Variants of an antibody Fv against the RNA-binding protein Hfq

The surface of Hfq that this Fv covers is mostly β-strand, with a few loop residues at its margins. It mixes exposed hydrophobic side chains with threonines, a lysine, a neighboring arginine and aspartate, and backbone groups available for hydrogen bonding.

Target sequence: MAERSQNLQDLFLNSVRKQKISLTIFLINGVKLTGIVTSFDNFCVLLRRDGHSQLVYKHAISTIMPSQPVQMFEGEEA

Starting Fv: VH: QITLKESGPTLVKPTQTLTLTCTVSGFSVTSYGVHWIRQPPGKALEWLGVIYPSNQLAYNAAFMSRLTITKDNSKNQVVLTMNNMDPVDTATYYCAREDHTYFGLDYWGQGTLVTVSS VL: DIQMTQSPSSLSASVGDRVTITCKASQDISDKLAWYQQKPGKAPKLLIYDASKRATGVPDRFSGSGYGTDFTFTISSLQPEDIATYFCQQVLGLRTTFGQGTKLEIK

A model of the two together, with the target as the first chain:
């Protein structure tokens, strides 16, 4: 399956990872997190800030707000 | 240059609705969350609410029954509406921008004093 | 909601003194705390973010520390221009709260 053409979540996450765009992640419990995505899989996003990483479970995420526009038209690496 | 400016009436009668507009320049309301905060004369800062680019909202629980925050992206404005004003609502009202990284309020408007009296 | 309690409510100090203000959160907020300075008739100005990091242009005499529930703001050598009210703010989640403020005066 072509990731960039059929999976909007993966296209978005990979785009912000490649472009190193800082995100605000709003959790369903109202907590806010910030950082750059360094890795992700089907269940988790690895978020890095100030040399520290935290693992964020996707099911706990309400909204992801990028700090700047995200370019989504580029293909992504395999 | 980043600026925020509060505008609207400075005198409101009890029971009336207050509408204040925050006009921002140097950044877009499509990119940053904007907060409303008030300060009664000589008293502490009191957070009222926030609107984010995603239109996600949060309100201070003490005010949420009579408080509405909306935004107009094309005018780069955030609007505060507060129903059923009372003399205890007399305060200076501020709008402020939330930083993306540490979530502090890094730029504030000059504030506008709203007096609620007969 | 998370309550923020500042102490003292007011204090007087002499130029050159070390000034300490505390802020206590009703629950763990990690390092998600900001400190503001508000001079009479003006809007607050952000001084400290993430409990301990100075905002751009803030003099070295201003510092902060703490993690979890107990936070401290320090002015290492008080200057005449530091007359102001100081506020803490928790920024952990969507619903932020301010402390009640500490009014600082010069003797």
């Amino acid at each position: 399956m072509a990731e960039r053409s059929q999976n909007l979540q993966d296209l978005f996450l990979n785009s912000v990872r490649k472009q190193k765009i800082s995100l605000t992640i709003f959790l369903i419990n109202g907590v806010k997190l910030t950082g750059i995505v360094t890795s992700f899989d089907n269940f988790c996003v690895l978020l890095r800030r100030d040399g520290h990483s935290q693992l964020v479970y996707k099911h706990a995420i309400s909204t992801i707000m990028p700090s700047q526009p995200v370019q989504m038209f580029e293909g992504e690496e395999a | 240059q980043i600026t925020l400016k509060e505008s609207g009436p400075t005198l409101v009668k009890p029971t009336q609705t207050l509408t204040l507009t925050c006009t921002v320049s140097g950044f877009s309301v499509t990119s940053y969350g904007v907060h409303w905060i008030r300060q009664p004369p000589g008293k502490a800062l009191e957070w009222l609410g926030v609107i984010y680019p995603s239109n996600q909202l949060a309100y201070n629980a003490a005010f949420m029954s009579r408080l509405t925050i909306t935004k107009d992206n094309s005018k780069n404005q955030v609007v505060l509406t507060m129903n059923n004003m009372d003399p205890v609502d007399t305060a200076t009202y501020y709008c402020a921008r939330e930083d993306h990284t540490y979530f502090g309020l890094d730029y504030w408007g000059q504030g506008t004093l709203v007096t609620v009296s007969s | 909601d998370i309550q923020m309690t500042q102490s003292p409510s007011s204090l007087s100090a002499s130029v050159g003194d070390r000034v300490t203000i505390t802020c206590k959160a009703s629950q763990d907020i990690s390092d998600k705390l900001a400190w503001y300075q508000q001079k009479p008739g003006k809007a607050p100005k952000l001084l400290i973010y993430d409990a301990s990091k100075r905002a751009t242009g803030v003099p070295d005499r201003f510092s902060g520390s703490g993690y979890g529930t107990d936070f401290t703001f320090t002015i290492s050598s008080l200057q005449p221009e530091d007359i102001a009210t100081y506020f803490c703010q928790q920024v952990l989640g969507l619903r932020t709260t301010f402390g009640q403020g500490t009014k600082l005066e010069i003797k």

Nothing here has been measured, and both the structures and the effects on binding are a model's predictions. Binder residues carry H: or L: for the heavy or light chain, target residues have no prefix, and numbering runs sequentially along each chain. Each candidate is built on the template, meaning the best design so far.

In the starting model, CDR-H2 lies over F26 and M65, while CDR-H3 crosses T24 and the stretch from K32 to T34. CDR-L3 hydrogen-bonds to the backbone at G30 and K32, and the other two light-chain loops face R49 and D50.

1. H:Y52->E is predicted to be strongly deleterious. The CDR-H2 tyrosine rests against F26 and M65 and hydrogen-bonds to K32, whereas with glutamate the Fv cannot be placed reliably. Glutamate might in principle pair with the lysine, but a charged group is probably a poor replacement for a ring lying on two hydrophobic side chains.

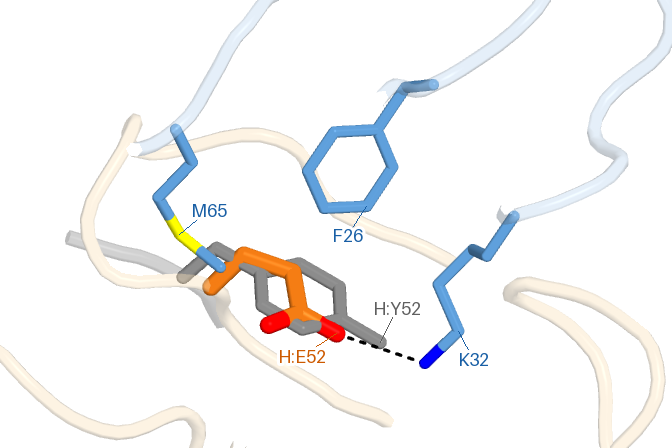
H:Y52->E beside F26, K32 and M65, with the old side chain in gray, the new one in orange and target residues in blue. The close-ups each come from a single predicted structure, whose polar contacts are dashed; some don't hold up in repeat predictions, and the text doesn't count them.

2. H:P53->L + H:E98->Y underperforms badly in silico. In the template, the proline touches M65 and the CDR-H3 glutamate forms a salt bridge with K32. The candidate has no trustworthy binding geometry. Losing the charge pair could be responsible, as could reshaping CDR-H2, and the two effects cannot be separated.

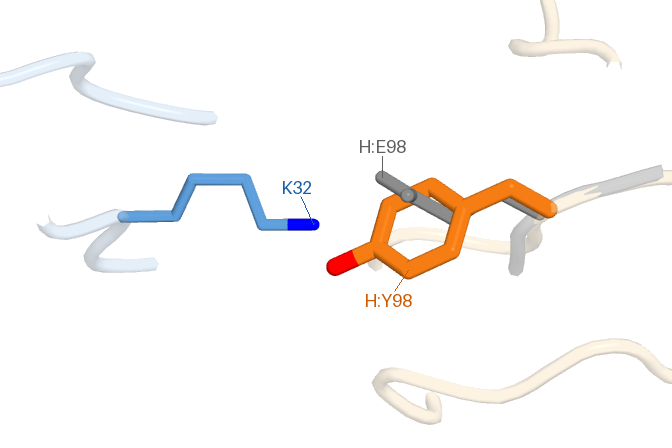
H:E98->Y next to K32, with the variant laid onto the template's pose.

3. With H:F103->V, the Fv is predicted to bind far more weakly. This CDR-H3 phenylalanine spreads across T24, K32, L33 and T34, and without it the model again settles on no convincing complex. Valine is short and branched, and presumably cannot cover the strand surface as the ring does.

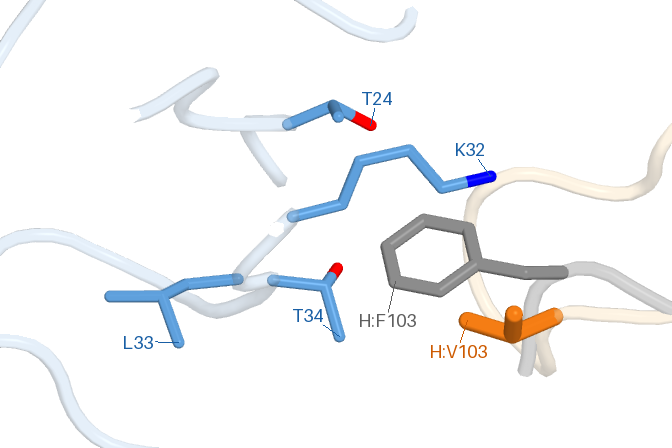
H:F103->V with T24, K32, L33 and T34.

4. H:Y52->F underperforms in silico, leaving the starting design as the template. Phenylalanine keeps the contact with F26 but loses both the hydrogen bond to K32 and the packing against M65. The penalty is smaller than for glutamate, which suggests that the ring is useful even when, as here, it covers only part of the patch.

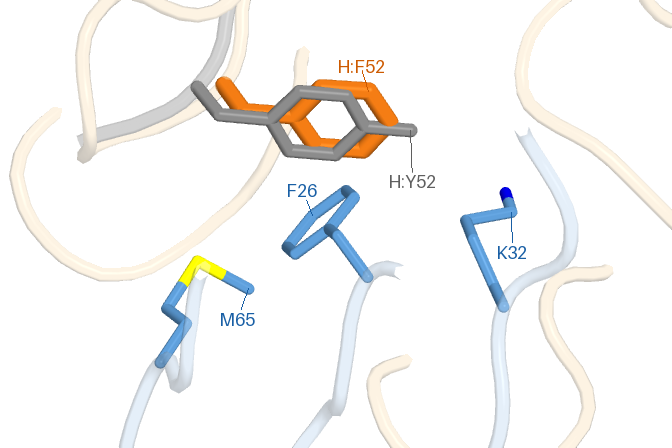
H:Y52->F with F26, K32 and M65.

5. H:T101->D is predicted to be beneficial and is carried forward. The backbone of this CDR-H3 residue already hydrogen-bonds to R49. Aspartate preserves that bond and adds a salt bridge to the same arginine, so charge complementarity is the likely source of the gain.

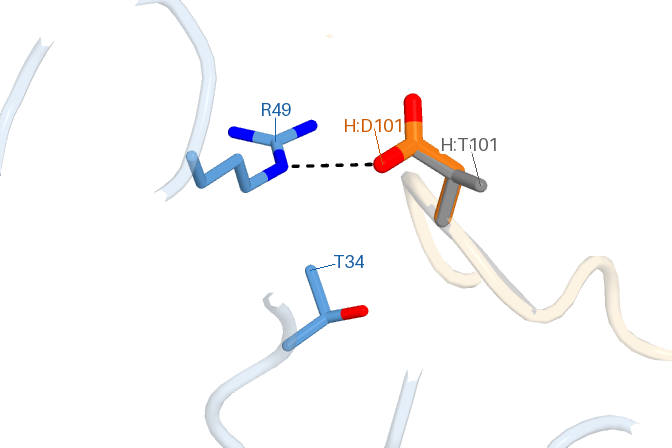
H:T101->D near T34 and R49.

6. H:S54->G outperforms the template in silico and replaces it. The CDR-H2 serine only grazes T63, and glycine makes no persistent contact with the target, so the contacts do not explain the result. Glycine may allow a more comfortable backbone conformation next to H:Y52 and H:P53, but that is conjecture.

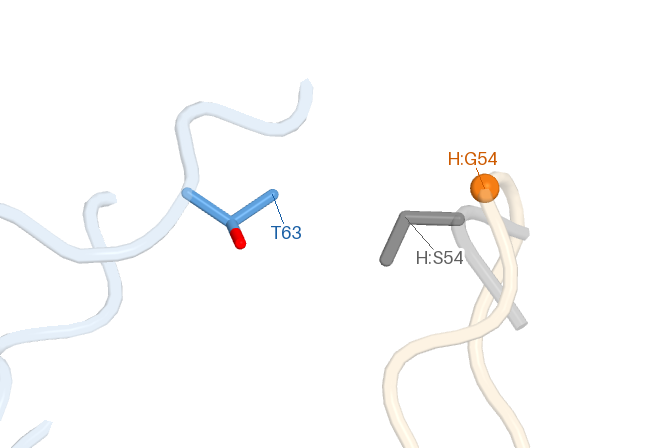
H:S54->G beside T63.

7. The candidate carrying L:K32->Y + L:L94->I is predicted to bind more tightly, and both mutations join the template. In CDR-L1, the lysine puts a positive charge near R49, whereas tyrosine lies against R49 and L33 and hydrogen-bonds to the backbone of T34. In CDR-L3, isoleucine retains the main-chain hydrogen bond with G30 and extends the packing from F26 to G30, V31 and K32.

The charge pairs also rearrange. H:D101 gives up both its interactions with R49 and hydrogen-bonds to S22, while L:D31 gains a salt bridge to R49 and comes near the like-charged D50. Relief of repulsion at the arginine and broader packing are both plausible contributors, but neither mutation can be credited alone.

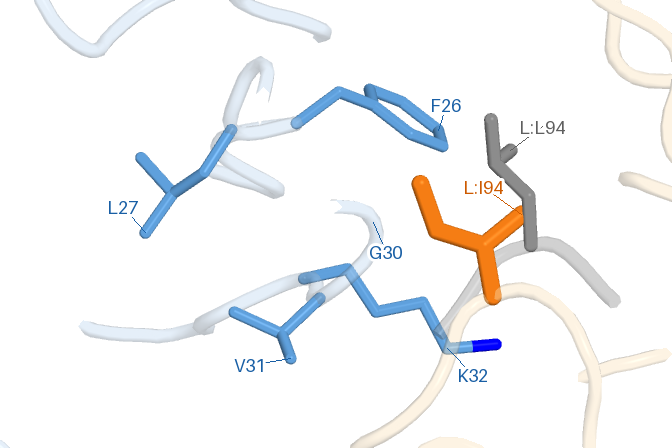
L:L94->I with F26, L27, G30, V31 and K32.

8. L:I94->V is predicted to be neutral, and isoleucine stays. Valine no longer reaches V31, but it still touches F26, G30 and K32 and keeps the backbone bond to G30. The extra contact with V31 therefore seems to matter little.

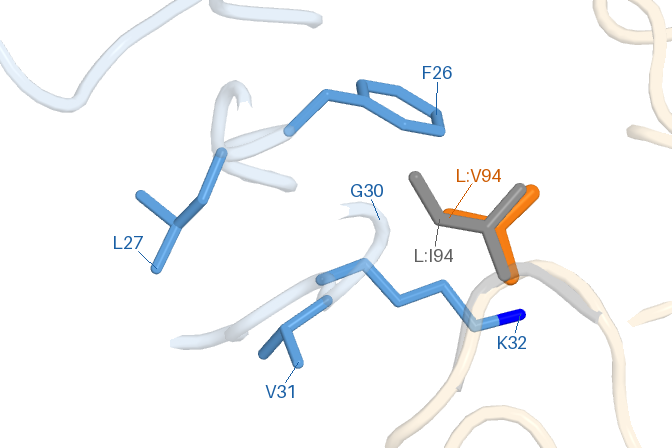
L:I94->V with F26, L27, G30, V31 and K32.

9. H:Y52->F, now made on the updated template, performs about equally in silico and is not adopted. The hydroxyl's bond to K32 disappears as before, but this time the ring contacts F26, K32 and M65, and the backbone of L:V91 picks up a hydrogen bond to K32. Comparison with candidate 4 suggests that the hydroxyl is dispensable when the ring stays fully seated and the lysine finds another partner.

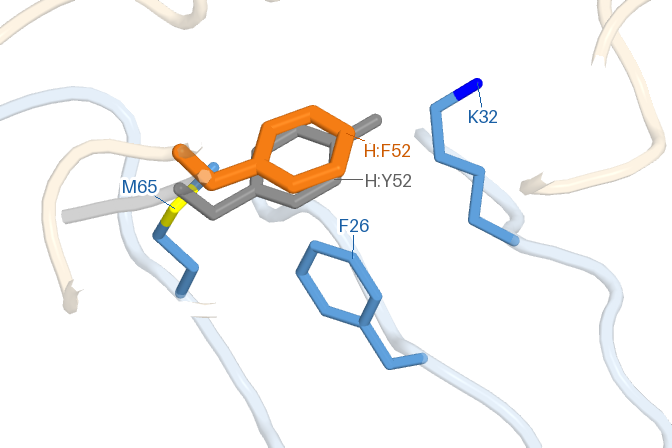
H:Y52->F among F26, K32 and M65.

10. For L:Y32->N + L:G93->R, the prediction is much weaker binding. Asparagine makes no lasting contact, forfeiting the tyrosine's interactions with L33, T34 and R49. Arginine leans on V31, where glycine only brushes G30, V31 and K32. Meanwhile L:I94 loses V31, and L:D31 loses both its salt bridge to R49 and its proximity to D50. Removing the ring may be the problem, or a bulky residue may disturb a stretch of CDR-L3 that pairs with the target backbone.

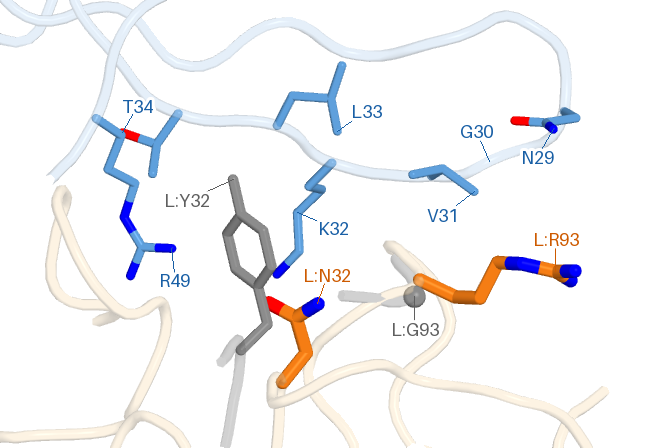
L:Y32->N + L:G93->R with target residues N29 through T34 and R49.

11. L:D31->Y is predicted to be deleterious. The aspartate's salt bridge to R49 gives way to a hydrogen bond with that residue's backbone and packing against the target histidine H52. H:D101 recovers its backbone bond to R49, but L:Y32 no longer lies on the arginine. Engaging the R49 side chain appears to be worth more than these replacements, even with D50 close to the aspartate.

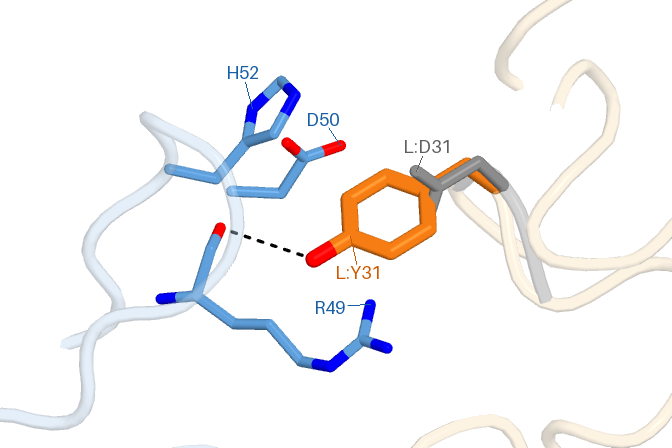
L:D31->Y with target residues R49, D50 and H52.

12. H:F103->Y underperforms by a wide margin in silico. The ring still covers T24, K32, L33 and T34, and tyrosine adds hydrogen bonds to T24 and to the backbone of L33 and T34. The visible loss is the backbone bond from H:H100 to T34, which hardly accounts for so large a drop. Possibly the hydroxyl is costly to strip of water and displaces the neighboring part of the loop. Added hydrogen bonds need not improve a design.

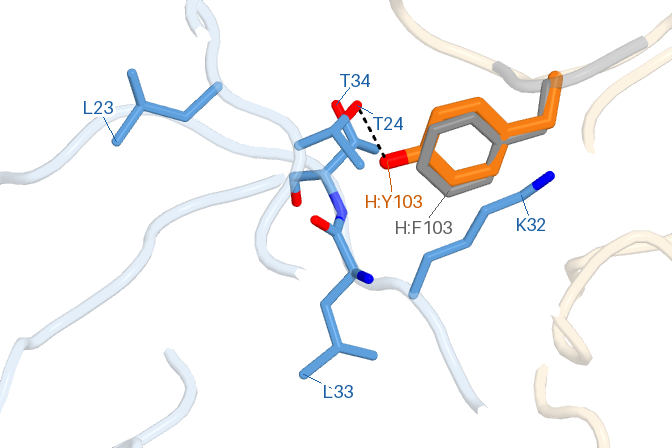
H:F103->Y with L23, T24, K32, L33 and T34.

13. H:Q56->T leaves predicted binding essentially unchanged, so glutamine remains. In the current template this CDR-H2 residue only skims F26 and T63. Threonine makes firmer contact with F26 without any evident benefit, as might be expected at the periphery of an interface.

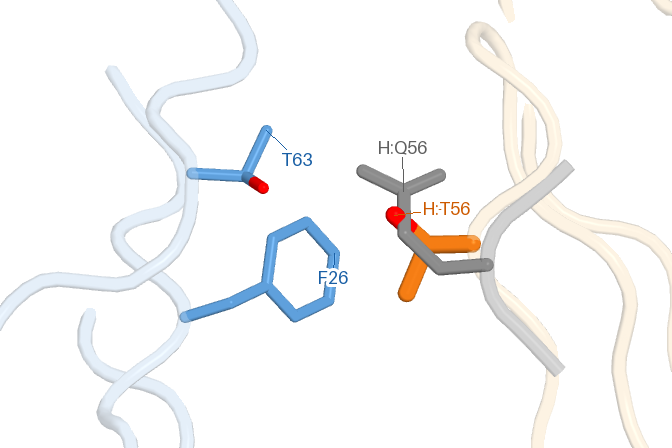
H:Q56->T beside F26 and T63.

14. The L:D31->H candidate is predicted to bind more weakly. Histidine hydrogen-bonds to R49 in place of the salt bridge, and H:D101 again regains its backbone bond to the arginine. Like tyrosine, a mostly uncharged histidine removes the repulsion with D50 and still falls short, which supports a preference for negative charge here.

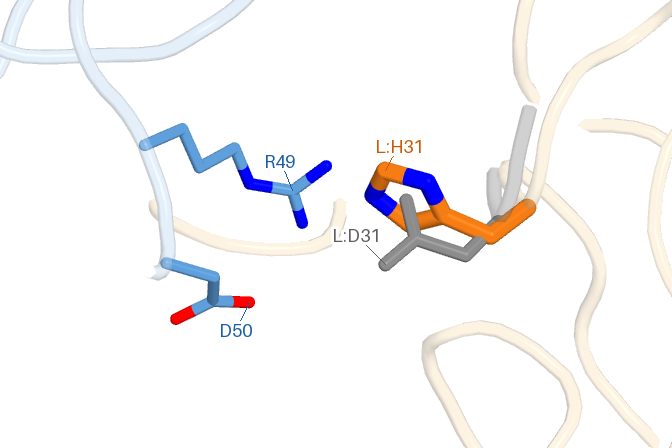
L:D31->H with R49 and D50.

15. H:F103->M + L:D50->R underperforms the template in silico. Methionine keeps the phenylalanine's contacts with K32 and T34 but loses T24 and L33. In CDR-L2, the charge reversal swaps partners: aspartate pairs with R49 and sits near the like-charged D50, while arginine packs against both, pairing with D50 and bringing its positive charge close to R49. Reduced strand coverage and the new repulsion could each contribute.

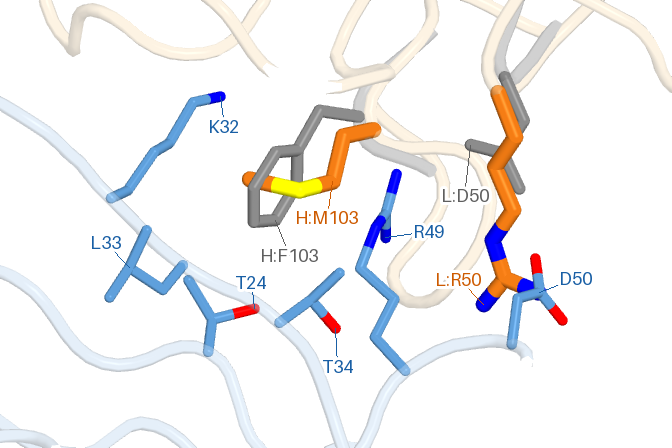
H:F103->M + L:D50->R with T24, K32, L33, T34, R49 and D50.

16. L:D50->T is predicted to be neutral and is not carried forward. Threonine makes only glancing contact with R49 and D50, so the attraction to one and the repulsion from the other disappear together. The two changes may roughly cancel, particularly with L:D31 available to pair with the arginine.

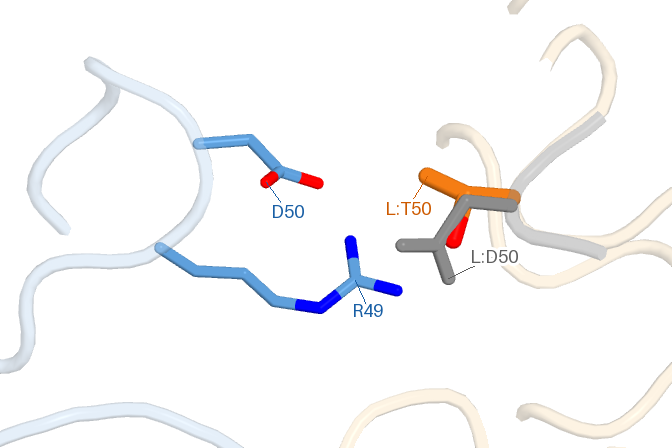
L:D50->T with R49 and D50.

The best design overall is candidate 7, which differs from the start by H:S54->G + H:T101->D + L:K32->Y + L:L94->I. It far outperforms the starting Fv in silico, and its interface is modelled with confidence.

Final Fv: VH: QITLKESGPTLVKPTQTLTLTCTVSGFSVTSYGVHWIRQPPGKALEWLGVIYPGNQLAYNAAFMSRLTITKDNSKNQVVLTMNNMDPVDTATYYCAREDHDYFGLDYWGQGTLVTVSS VL: DIQMTQSPSSLSASVGDRVTITCKASQDISDYLAWYQQKPGKAPKLLIYDASKRATGVPDRFSGSGYGTDFTFTISSLQPEDIATYFCQQVLGIRTTFGQGTKLEIK

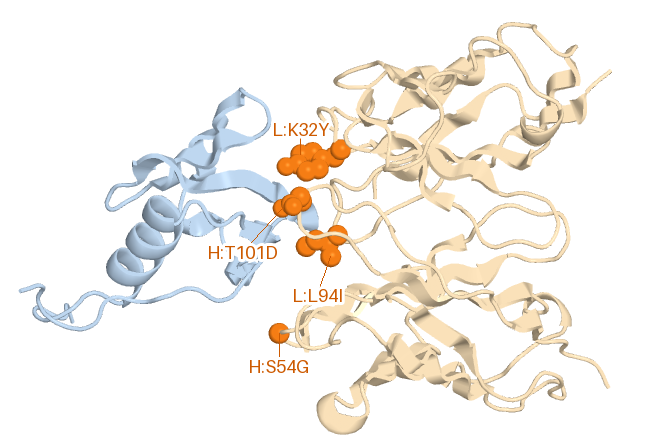
The final complex, with Hfq in pale blue, the Fv in pale orange and the side chains that differ from the start as orange spheres.

On the strands of Hfq, the predictions favor aromatic coverage. H:103 prefers phenylalanine over T24 and the K32 to T34 stretch. H:52 needs a ring against F26 and M65, with tyrosine the safer choice across backgrounds. L:L92 and L:94 supply backbone hydrogen bonds and aliphatic packing, and isoleucine and valine serve about equally at L:94. H:P53 on M65 and H:E98 opposite K32 are best retained, although they are only tested together, and glycine is preferred to serine at H:54.

Around R49, the predictions favor aspartate at L:31 and tyrosine at L:32, the latter judged only from paired mutations. Aspartate is also preferred to threonine at H:101, though its final partner is S22. H:56 and L:50 both tolerate threonine. The changes to avoid are a small or hydroxyl-bearing replacement for H:F103, an acid at H:52 and loss of the charge at L:31. With less certainty, the predictions also argue against bulk at L:93 and positive side chains next to R49.